Editing a nanobody against a short subunit dehydrogenase

A lysine projects from an alanine-rich helix at this site on the target, a short subunit dehydrogenase from Hyphomicrobiales. The binder is a 122-residue nanobody that meets the helix with its three binding loops, CDR1 to CDR3, and part of its framework. All structures and effects on binding here are computed predictions, not measurements.

Target sequence: MIKDKVIIITGASSGIGEATAKQLASKGGKVVLGARRIDKLKQISEDIVAAGGQAVYQELDVTNPAHSKAIAALAQESFGRVDAIFLMPASCRHRRFRPLR

Starting binder: QVQLQESGGGLVQAGGSLRLSCAVSGSILDFVVKGWYRQAPGKQREFVASIVDDSITIYRDSVKGRFTISRDNAKNTVYLQMNSLKPEDTAVYYCNARDIELEDFNKFEDYWGQGTQVTVSS

Structure prediction before any mutation:
């Protein structure tokens, strides 16, 4: 069940990442959007909030551990937990769903 | 081993400013999230601001635009510049270092300072 789950989405500015974020938010998910293009993240976040959903966003380069720790901190401080991470890199070679305890 | 020492608290009138400092000593890993929390009497400790890698900052909504977090790696010090202070900012302010595990974002180690009192009179 997605309602009230906190989901980090990497590559969230991609077409697939954006669609995933909007679908999860529409089901009551709390989405934490990460990507390199902050301007697109802002627009996606505004679209989600305008539709009644919950989103926060932050610049994220998945190859930079500082960025990964920062987006984890954002999720913790905004929503109190991290339930899942959707790994959607720019190439989309491997999509991993990693539920957290 | 990891020690955090806050300073810069005090009594100030509403509208005033204070700058908190947190000296970090001991062995601390790269990419540690450093930040400030606060606790007023009878309330839960709450997040104020954090910084990662000198440039990635996160703020509690109620302090955005009034507080600025920064760090000086040469001095291994984290700062919180607090402007336009309000009575509701009155609290003990704690410096924090949080080492979040990259393999499980719900696992982390917290290191805390002793706290410094900030009192904002009306």
């Amino acid at each position: 069940m997605i309602k009230d789950k906190v989901i980090i989405i990497t590559g969230a500015s991609s077409g697939i990442g954006e669609a995933t974020a909007k679908q999860l938010a529409s089901k009551g998910g709390k989405v934490v959007l990460g990507a390199r293009r902050i301007d697109k993240l802002k627009q996606i976040s505004e679209d989600i909030v305008a539709a009644g959903g919950q989103a926060v966003y932050q610049e994220l380069d998945v190859t930079n551990p500082a960025h990964s720790k920062a987006i984890a901190a954002l999720a913790q401080e905004s929503f109190g937990r991290v339930d899942a991470i959707f790994l959607m890199p720019a190439s989309c070679r491997h999509r991993r769903f990693r539920p957290l305890r | 081993q990891v020690q955090l020492q806050e300073s810069g608290g005090g009594l100030v009138q509403a509208g005033g400013s204070l700058r908190l400092s947190c000296a970090v000593s001991g062995s601390i890993l790269d990419f540690v999230v450093k930040g400030w929390y606060r606790q007023a009497p009878g309330k839960q400790r709450e997040f104020v601001a954090s910084i990662v890698d000198d440039s990635i900052t996160i703020y509690r909504d109620s302090v955005k635009g009034r507080f600025t977090i920064s760090r000086d790696n040469a001095k291994n010090t984290v700062y919180l510049q607090m402007n336009s202070l309000k009575p509701e900012d009155t609290a003990v302010y704690y410096c924090n270092a949080r080492d979040i595990e990259l393999e499980d974002f719900n696992k982390f180690e917290d290191y805390w300072g002793q706290g410094t009192q900030v009192t904002v009179s009306s």

Each trial edits the running best, initially the starting binder, and edits carry forward only where stated.

1. How is the predicted thermodynamic favourability of binding affected by Asp53→Tyr and Lys107→Asp? Result: It goes down. Binder Asp53 in CDR2 rests against target Ala66, while Lys107 in CDR3 has no steady partner. The variant cannot be placed reliably, so either the added bulk or the charge reversal could be responsible.

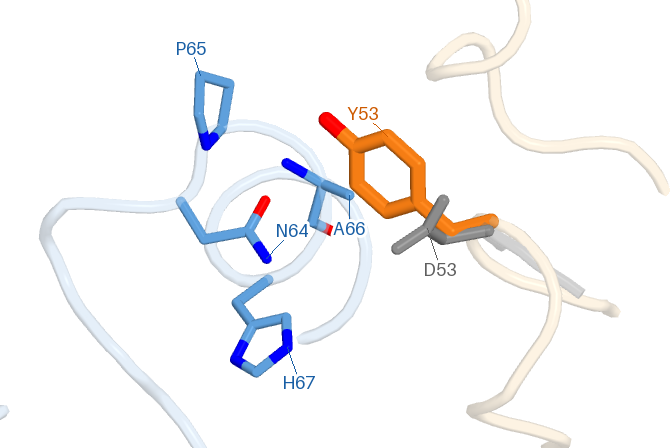
Asp53→Tyr overlaid on the earlier pose near target Ala66 and His67, with the old side chain gray, the new one orange and target residues blue. Throughout, dashed lines are the polar contacts of just the one model drawn; some don't hold up in repeat predictions, and the text doesn't count them.

2. True or false: Phe31→Trp, Ile100→Val and Phe105→Leu would boost predicted affinity. Result: False; it falls sharply. Binder Phe31 touches target Ala66 and Lys69, and binder Ile100 covers target Ala72 and Ala73. Binder Phe105 sits among target Ile8, Ser68, Ala72, Val82 and Ile85. Shrinking two CDR3 side chains may leave this largely nonpolar surface poorly covered, though the larger tryptophan could also interfere.

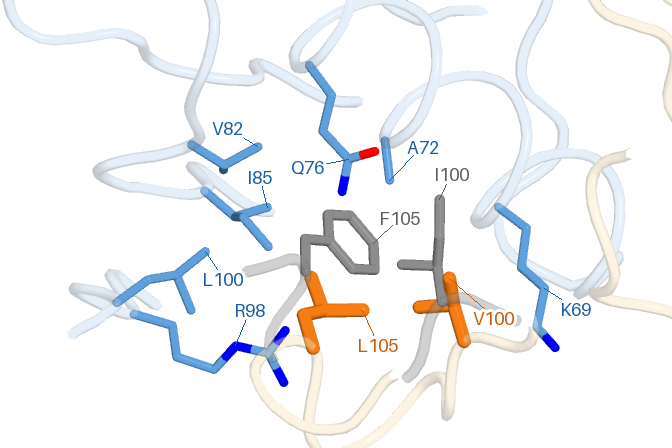
Phe105→Leu and Ile100→Val overlaid on the earlier pose near target Ala72, Val82 and Ile85.

3. What do Phe31→Met, Ile56→Phe and Ile100→Val do to binding? Result: They weaken predicted binding. Binder Ile56 in CDR2 lies against target His67 and Ala70, and the other two positions meet the same helix. All three stay hydrophobic, suggesting that shape matters, but no dependable pose shows which fits poorly.

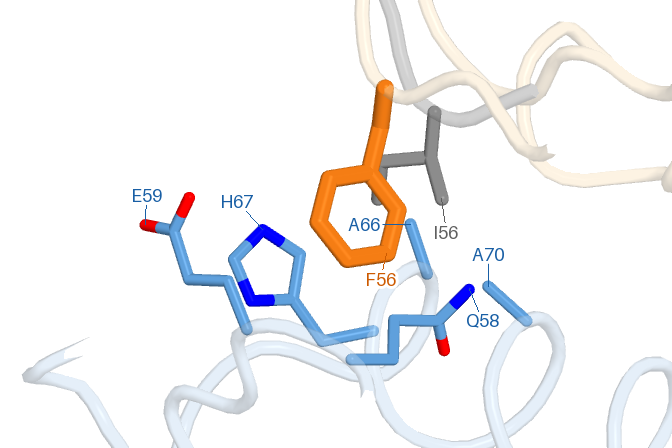
Ile56→Phe near target Ala66, His67 and Ala70.

4. How is the computed favourability of binding affected by Glu103→Ala, Asp104→Tyr and Asn106→Tyr? Result: It drops steeply. Binder Glu103 and Asp104 only graze target Arg98 and Leu100, respectively, while binder Asn106 hydrogen-bonds to the backbone of target Val82. Removing two negative charges and adding two rings may disrupt this stretch of CDR3.

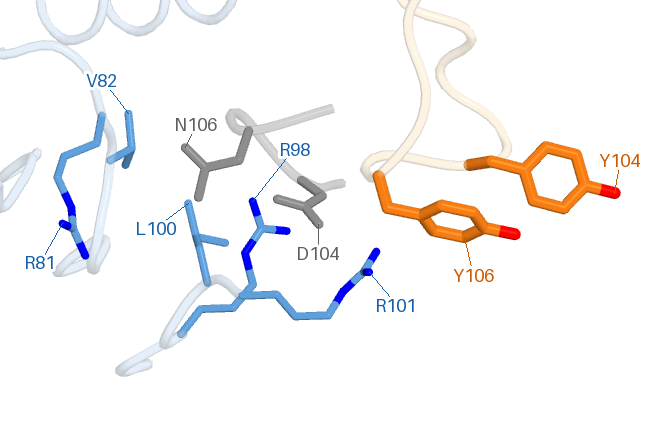
Asn106→Tyr and Asp104→Tyr overlaid on the earlier pose near target Val82 and Leu100.

5. True or false: Asp99→Leu would raise the binder's expected affinity. Result: False; it is much lower. Binder Asp99 in CDR3 forms a salt bridge with target Lys69, which leucine cannot do. Losing that charge pair is a plausible cause, although the variant's placement is uncertain.

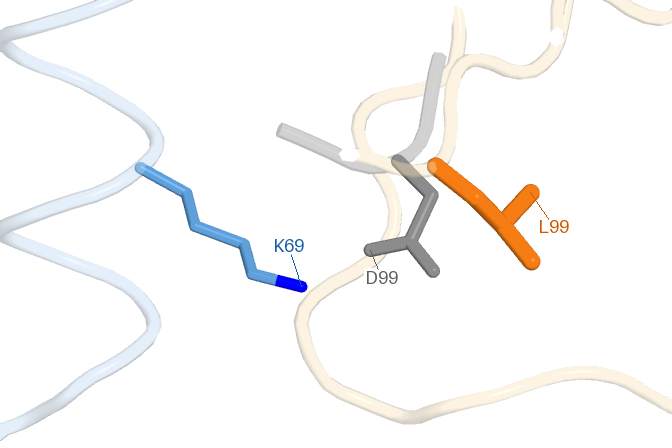
Asp99→Leu overlaid on the earlier pose beside target Lys69.

6. What do Ile58→Asn and Lys107→Ser do to binding? Result: They strengthen predicted binding. In CDR2, binder Ile58 touches target Ala73 and Leu74. Asparagine keeps the Leu74 contact and hydrogen-bonds to target Glu77, as binder Ser50 now does too. Amide and hydroxyl donors suit a carboxylate and may explain the gain, though Ser107, still without a steady partner, could contribute. Both edits enter the running best.

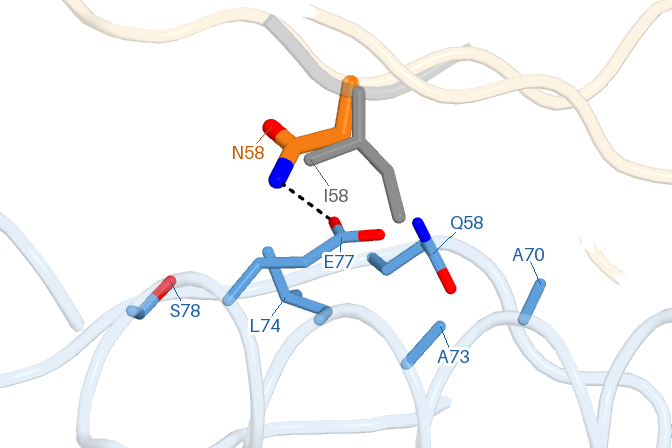
Ile58→Asn near target Ala73, Leu74 and Glu77.

7. How is the modelled favourability of binding affected by Asp99→Glu, Ile100→Pro and Phe105→Pro? Result: It goes far down. Glutamate keeps the charge facing target Lys69, with a longer reach. The prolines replace two hydrophobic contact residues and restrict the backbone, so they may distort CDR3, but no reliable structure confirms this.

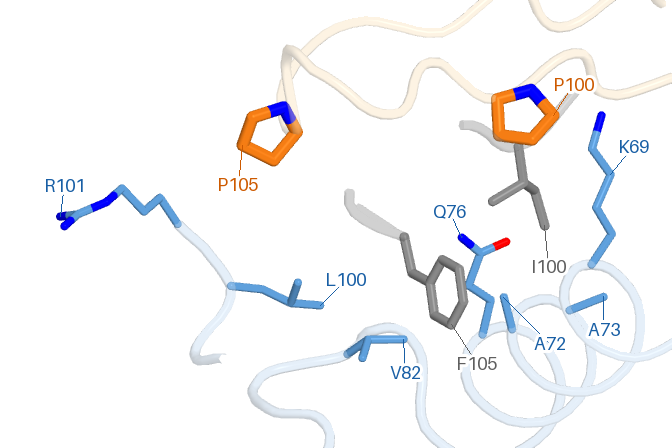
Phe105→Pro and Ile100→Pro overlaid on the earlier pose near target Ala72, Gln76 and Val82.

8. True or false: Val33→Ile and Asn106→Ile would boost computed affinity. Result: False; it drops greatly. Binder Val33 in CDR1 meets target Ala73, where an extra carbon may crowd the helix. Isoleucine at binder position 106 has no polar side chain to offer the backbone of target Val82. Either change could account for the loss.

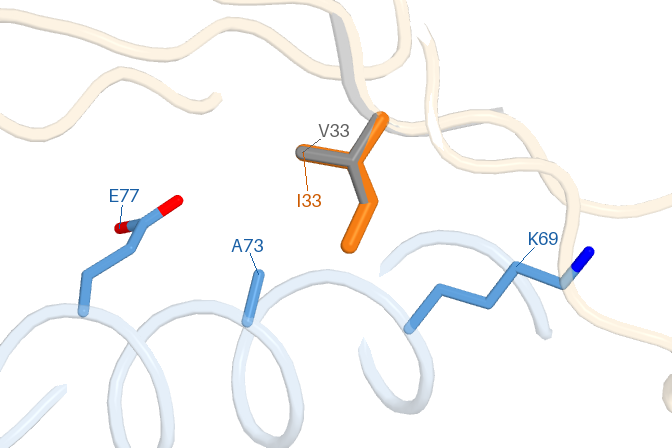
Val33→Ile overlaid on the earlier pose near target Lys69, Ala73 and Glu77.

9. What does Phe105→Gly do to binding? Result: It greatly weakens predicted binding. The binder's ring nestles among target Ile8, Ala72, Val82 and Ile85, and its backbone hydrogen-bonds to target Gln76. Glycine removes the ring and adds flexibility, and no convincing pose remains. This single edit suggests that Phe105 is a hydrophobic anchor.

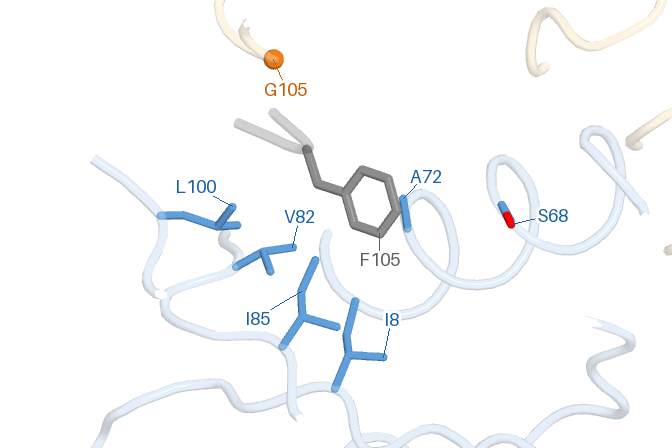
Phe105→Gly overlaid on the earlier pose among target Ile8, Ala72, Val82 and Ile85.

10. How is the predicted favourability of binding affected by Ile100→Leu, Glu103→Ile and Phe105→His? Result: It falls sharply. The edits alter the branching over target Ala72 and Ala73, remove a charge near target Arg98, and offer the hydrophobic patch a smaller, more polar ring. Histidine is a reasonable suspect, but its effect is not isolated.

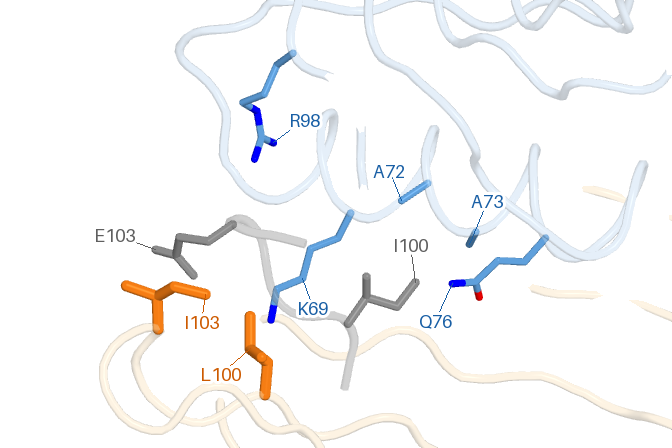
Ile100→Leu and Glu103→Ile overlaid on the earlier pose near target Ala72, Ala73 and Arg98.

11. True or false: Glu101→Asp would increase predicted affinity. Result: False; it stays about level. Neither side chain at this CDR3 position makes lasting contact with the target, and the charge is conserved, which probably explains the tolerance. The running best is unchanged.

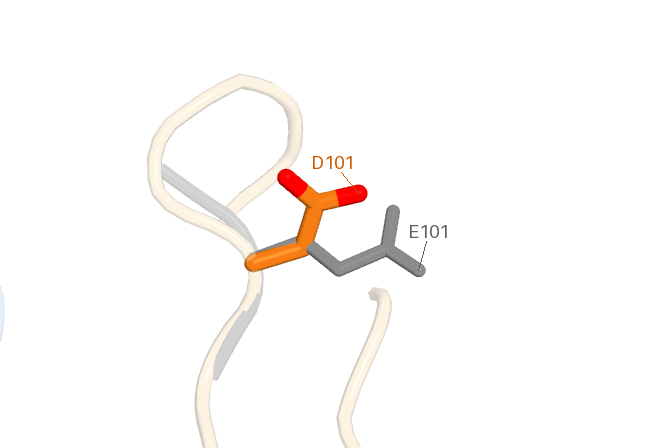
Glu101→Asp, with no target residue close enough to draw.

12. What does Asp104→Leu do to binding? Result: It makes modelled binding much weaker. Binder Asp104 only brushes target Leu100, and its replacement finds no steady partner. Yet the pose shifts: binder Arg98 loses its hydrogen bond to target Gln76, and binder Ile100 and Leu102 leave target Ala73 and Lys69, respectively. The aspartate may support the loop shape that positions these neighbours.

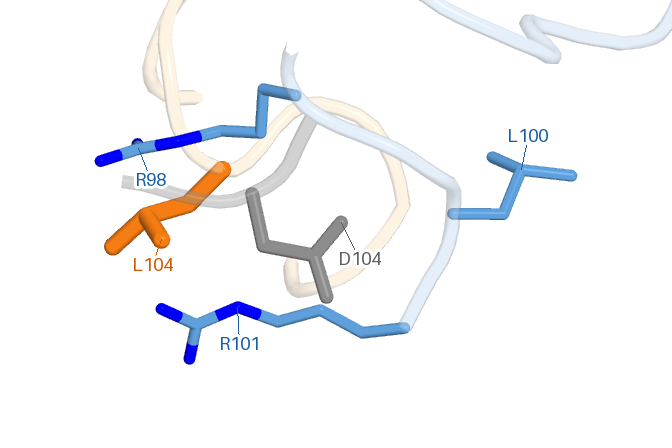
Asp104→Leu near target Arg98, Leu100 and Arg101.

13. How is the expected favourability of binding affected by Ser50→Glu and Val52→Leu? Result: It declines steeply. In CDR2, binder Ser50 hydrogen-bonds to target Glu77, and binder Val52 fits against target Ala66 and Ala70. Glutamate could repel Glu77 and leucine could crowd the alanines, though the variant's own contacts are unresolved.

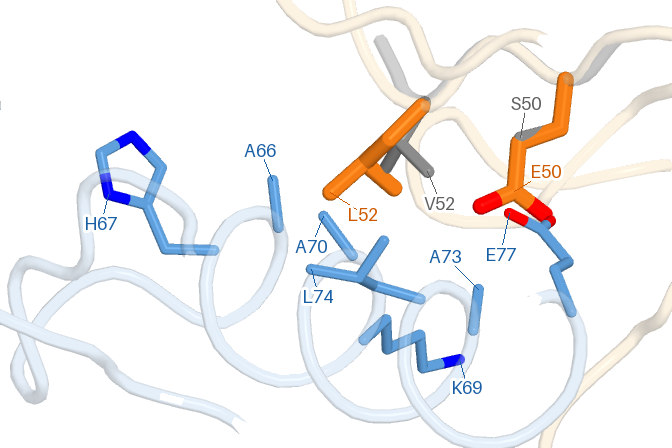
Val52→Leu and Ser50→Glu overlaid on the earlier pose near target Ala66, Ala70 and Glu77.

14. True or false: Val32→Asp would boost predicted affinity. Result: True, it goes up. Binder Val32 in CDR1 has no stable target contact, whereas aspartate lies against target Lys69 and forms a salt bridge with it. The new pairing of opposite charges probably supplies the gain. Asp32 joins the running best.

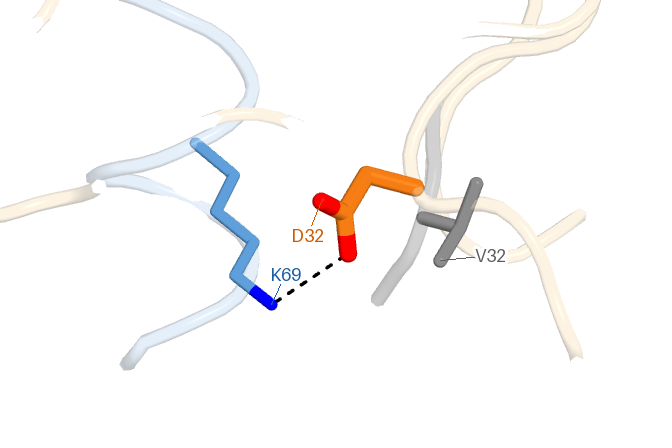
Val32→Asp beside target Lys69.

15. What does Asp32→Gln do to binding? Result: It severely weakens computed binding. Glutamine is polar but longer and neutral, so it cannot keep the salt bridge to target Lys69. With valine also faring worse than aspartate, this binder position appears to prefer a negative charge.

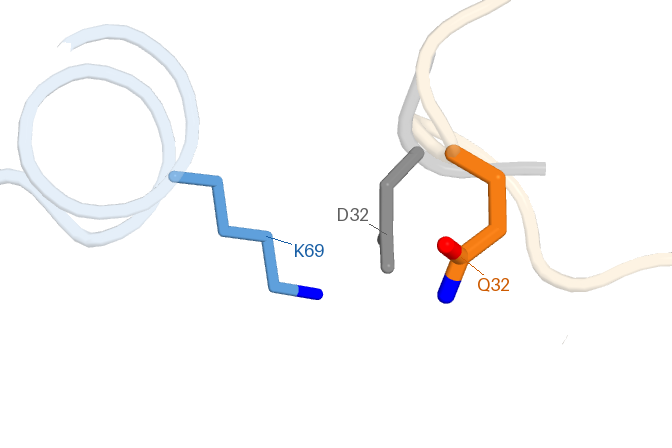
Asp32→Gln overlaid on the earlier pose beside target Lys69.

16. How is the predicted favourability of binding affected by Asp99→Leu and Phe105→Gly together? Result: It goes far down. Binder Asp99 has no steady contact in this running best, nor does its replacement, while Gly105 gives up all the phenylalanine's contacts. The binder shifts, losing hydrogen bonds from its Arg98 and Asn106. Binder Phe108 moves onto target Ala72 and Val82, and binder Val52 onto target Lys69, apparently without making up the loss.

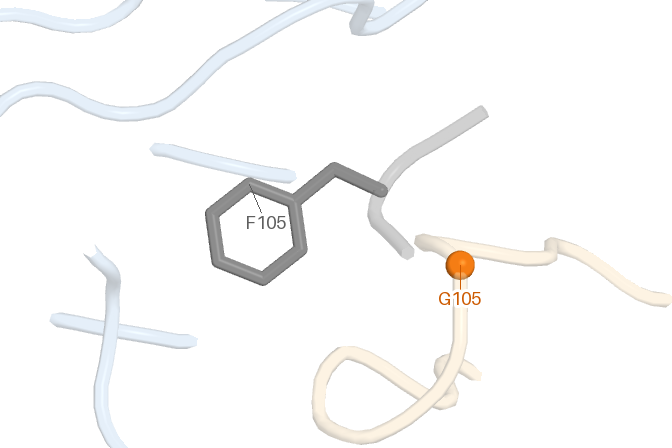
Phe105→Gly with the old binder overlaid on the new pose and no target residue close enough to draw.

17. True or false: Ile28→Asn, Glu101→Asp and Phe108→Lys would raise modelled affinity. Result: True, it rises. Binder positions 28 and 101 have no steady contacts before or after, and Lys108 gives up the phenylalanine's contact with target Gln76. Elsewhere, binder Ser107 gains a hydrogen bond to Gln76, binder Arg98 regains a salt bridge with target Glu77, and binder Ile100 trades target Ala73 for Lys69. The benefit seems indirect and cannot be assigned to one edit. All three enter the running best.

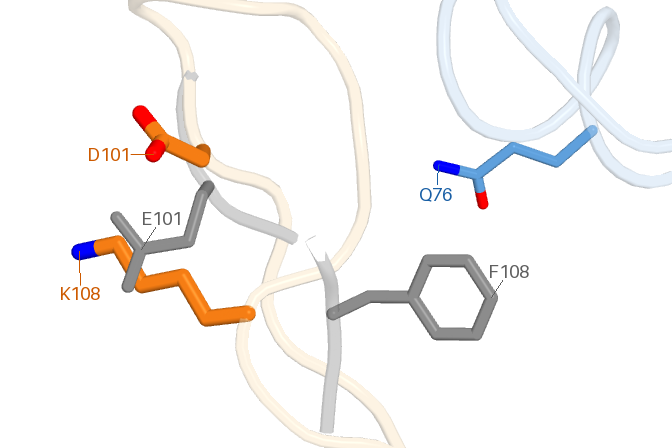
Phe108→Lys and Glu101→Asp, shown with target Gln76.

18. What do Asp53→Tyr, Leu102→Ile and Ser107→Lys do to binding? Result: They greatly weaken predicted binding. Binder Tyr53 and the backbone of binder Ile100 gain hydrogen bonds to target Lys69. However, binder position 102 loses target Ser68, position 107 loses its bond to target Gln76, and binder Arg98 loses its salt bridge with target Glu77. These losses, perhaps with the removal of negative charge near Lys69, appear to outweigh the gains.

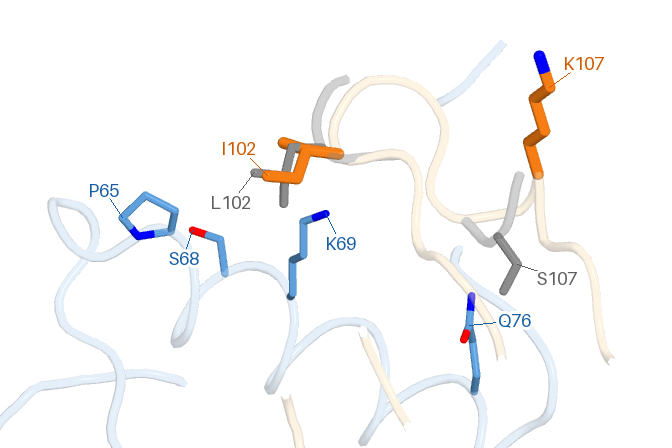
Leu102→Ile and Ser107→Lys near target Ser68, Lys69 and Gln76.

The overall best design comes from trial 17 and carries Ile28→Asn, Val32→Asp, Ile58→Asn, Glu101→Asp, Lys107→Ser and Phe108→Lys. It is predicted to bind far better than the starting binder, with a confidently modelled interface.

Final binder: QVQLQESGGGLVQAGGSLRLSCAVSGSNLDFDVKGWYRQAPGKQREFVASIVDDSITNYRDSVKGRFTISRDNAKNTVYLQMNSLKPEDTAVYYCNARDIDLEDFNSKEDYWGQGTQVTVSS

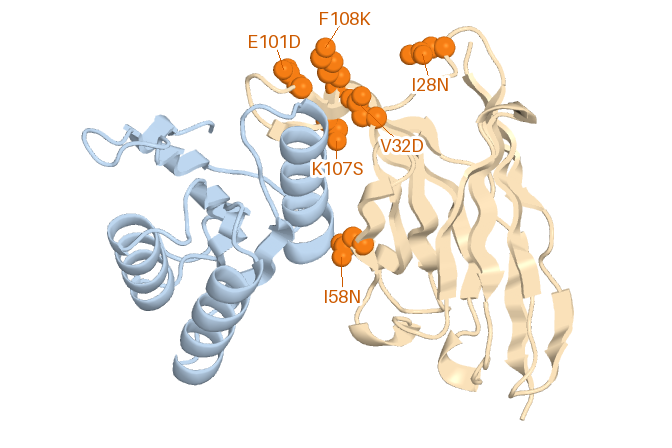
The whole final complex, with the target pale blue, the binder pale orange and side chains that differ from the start as orange spheres.

Against this target, the predictions favour close nonpolar packing flanked by matched polar groups. On the binder, that means phenylalanine at 105 for the patch of target Ile8, Ala72, Val82 and Ile85, with aliphatic Val33, Val52, Ile56, Ile100 and Leu102 along the helix. Target Lys69 is best served by aspartate at binder position 32. Target Glu77 pairs with small hydrogen-bond donors, binder Ser50 and Asn58, and with positively charged binder Arg98, which joins Ser107 in bonding to target Gln76.

The predictions disfavour stripping the ring from binder position 105, neutralising Asp32, or replacing Asp104 with leucine despite its slight contact. Leucine at 99 is also costly, at least while Asp99 pairs with target Lys69. Combined edits suggest, less firmly, avoiding prolines in CDR3, bulkier side chains against the helix's alanines, and an acid facing target Glu77.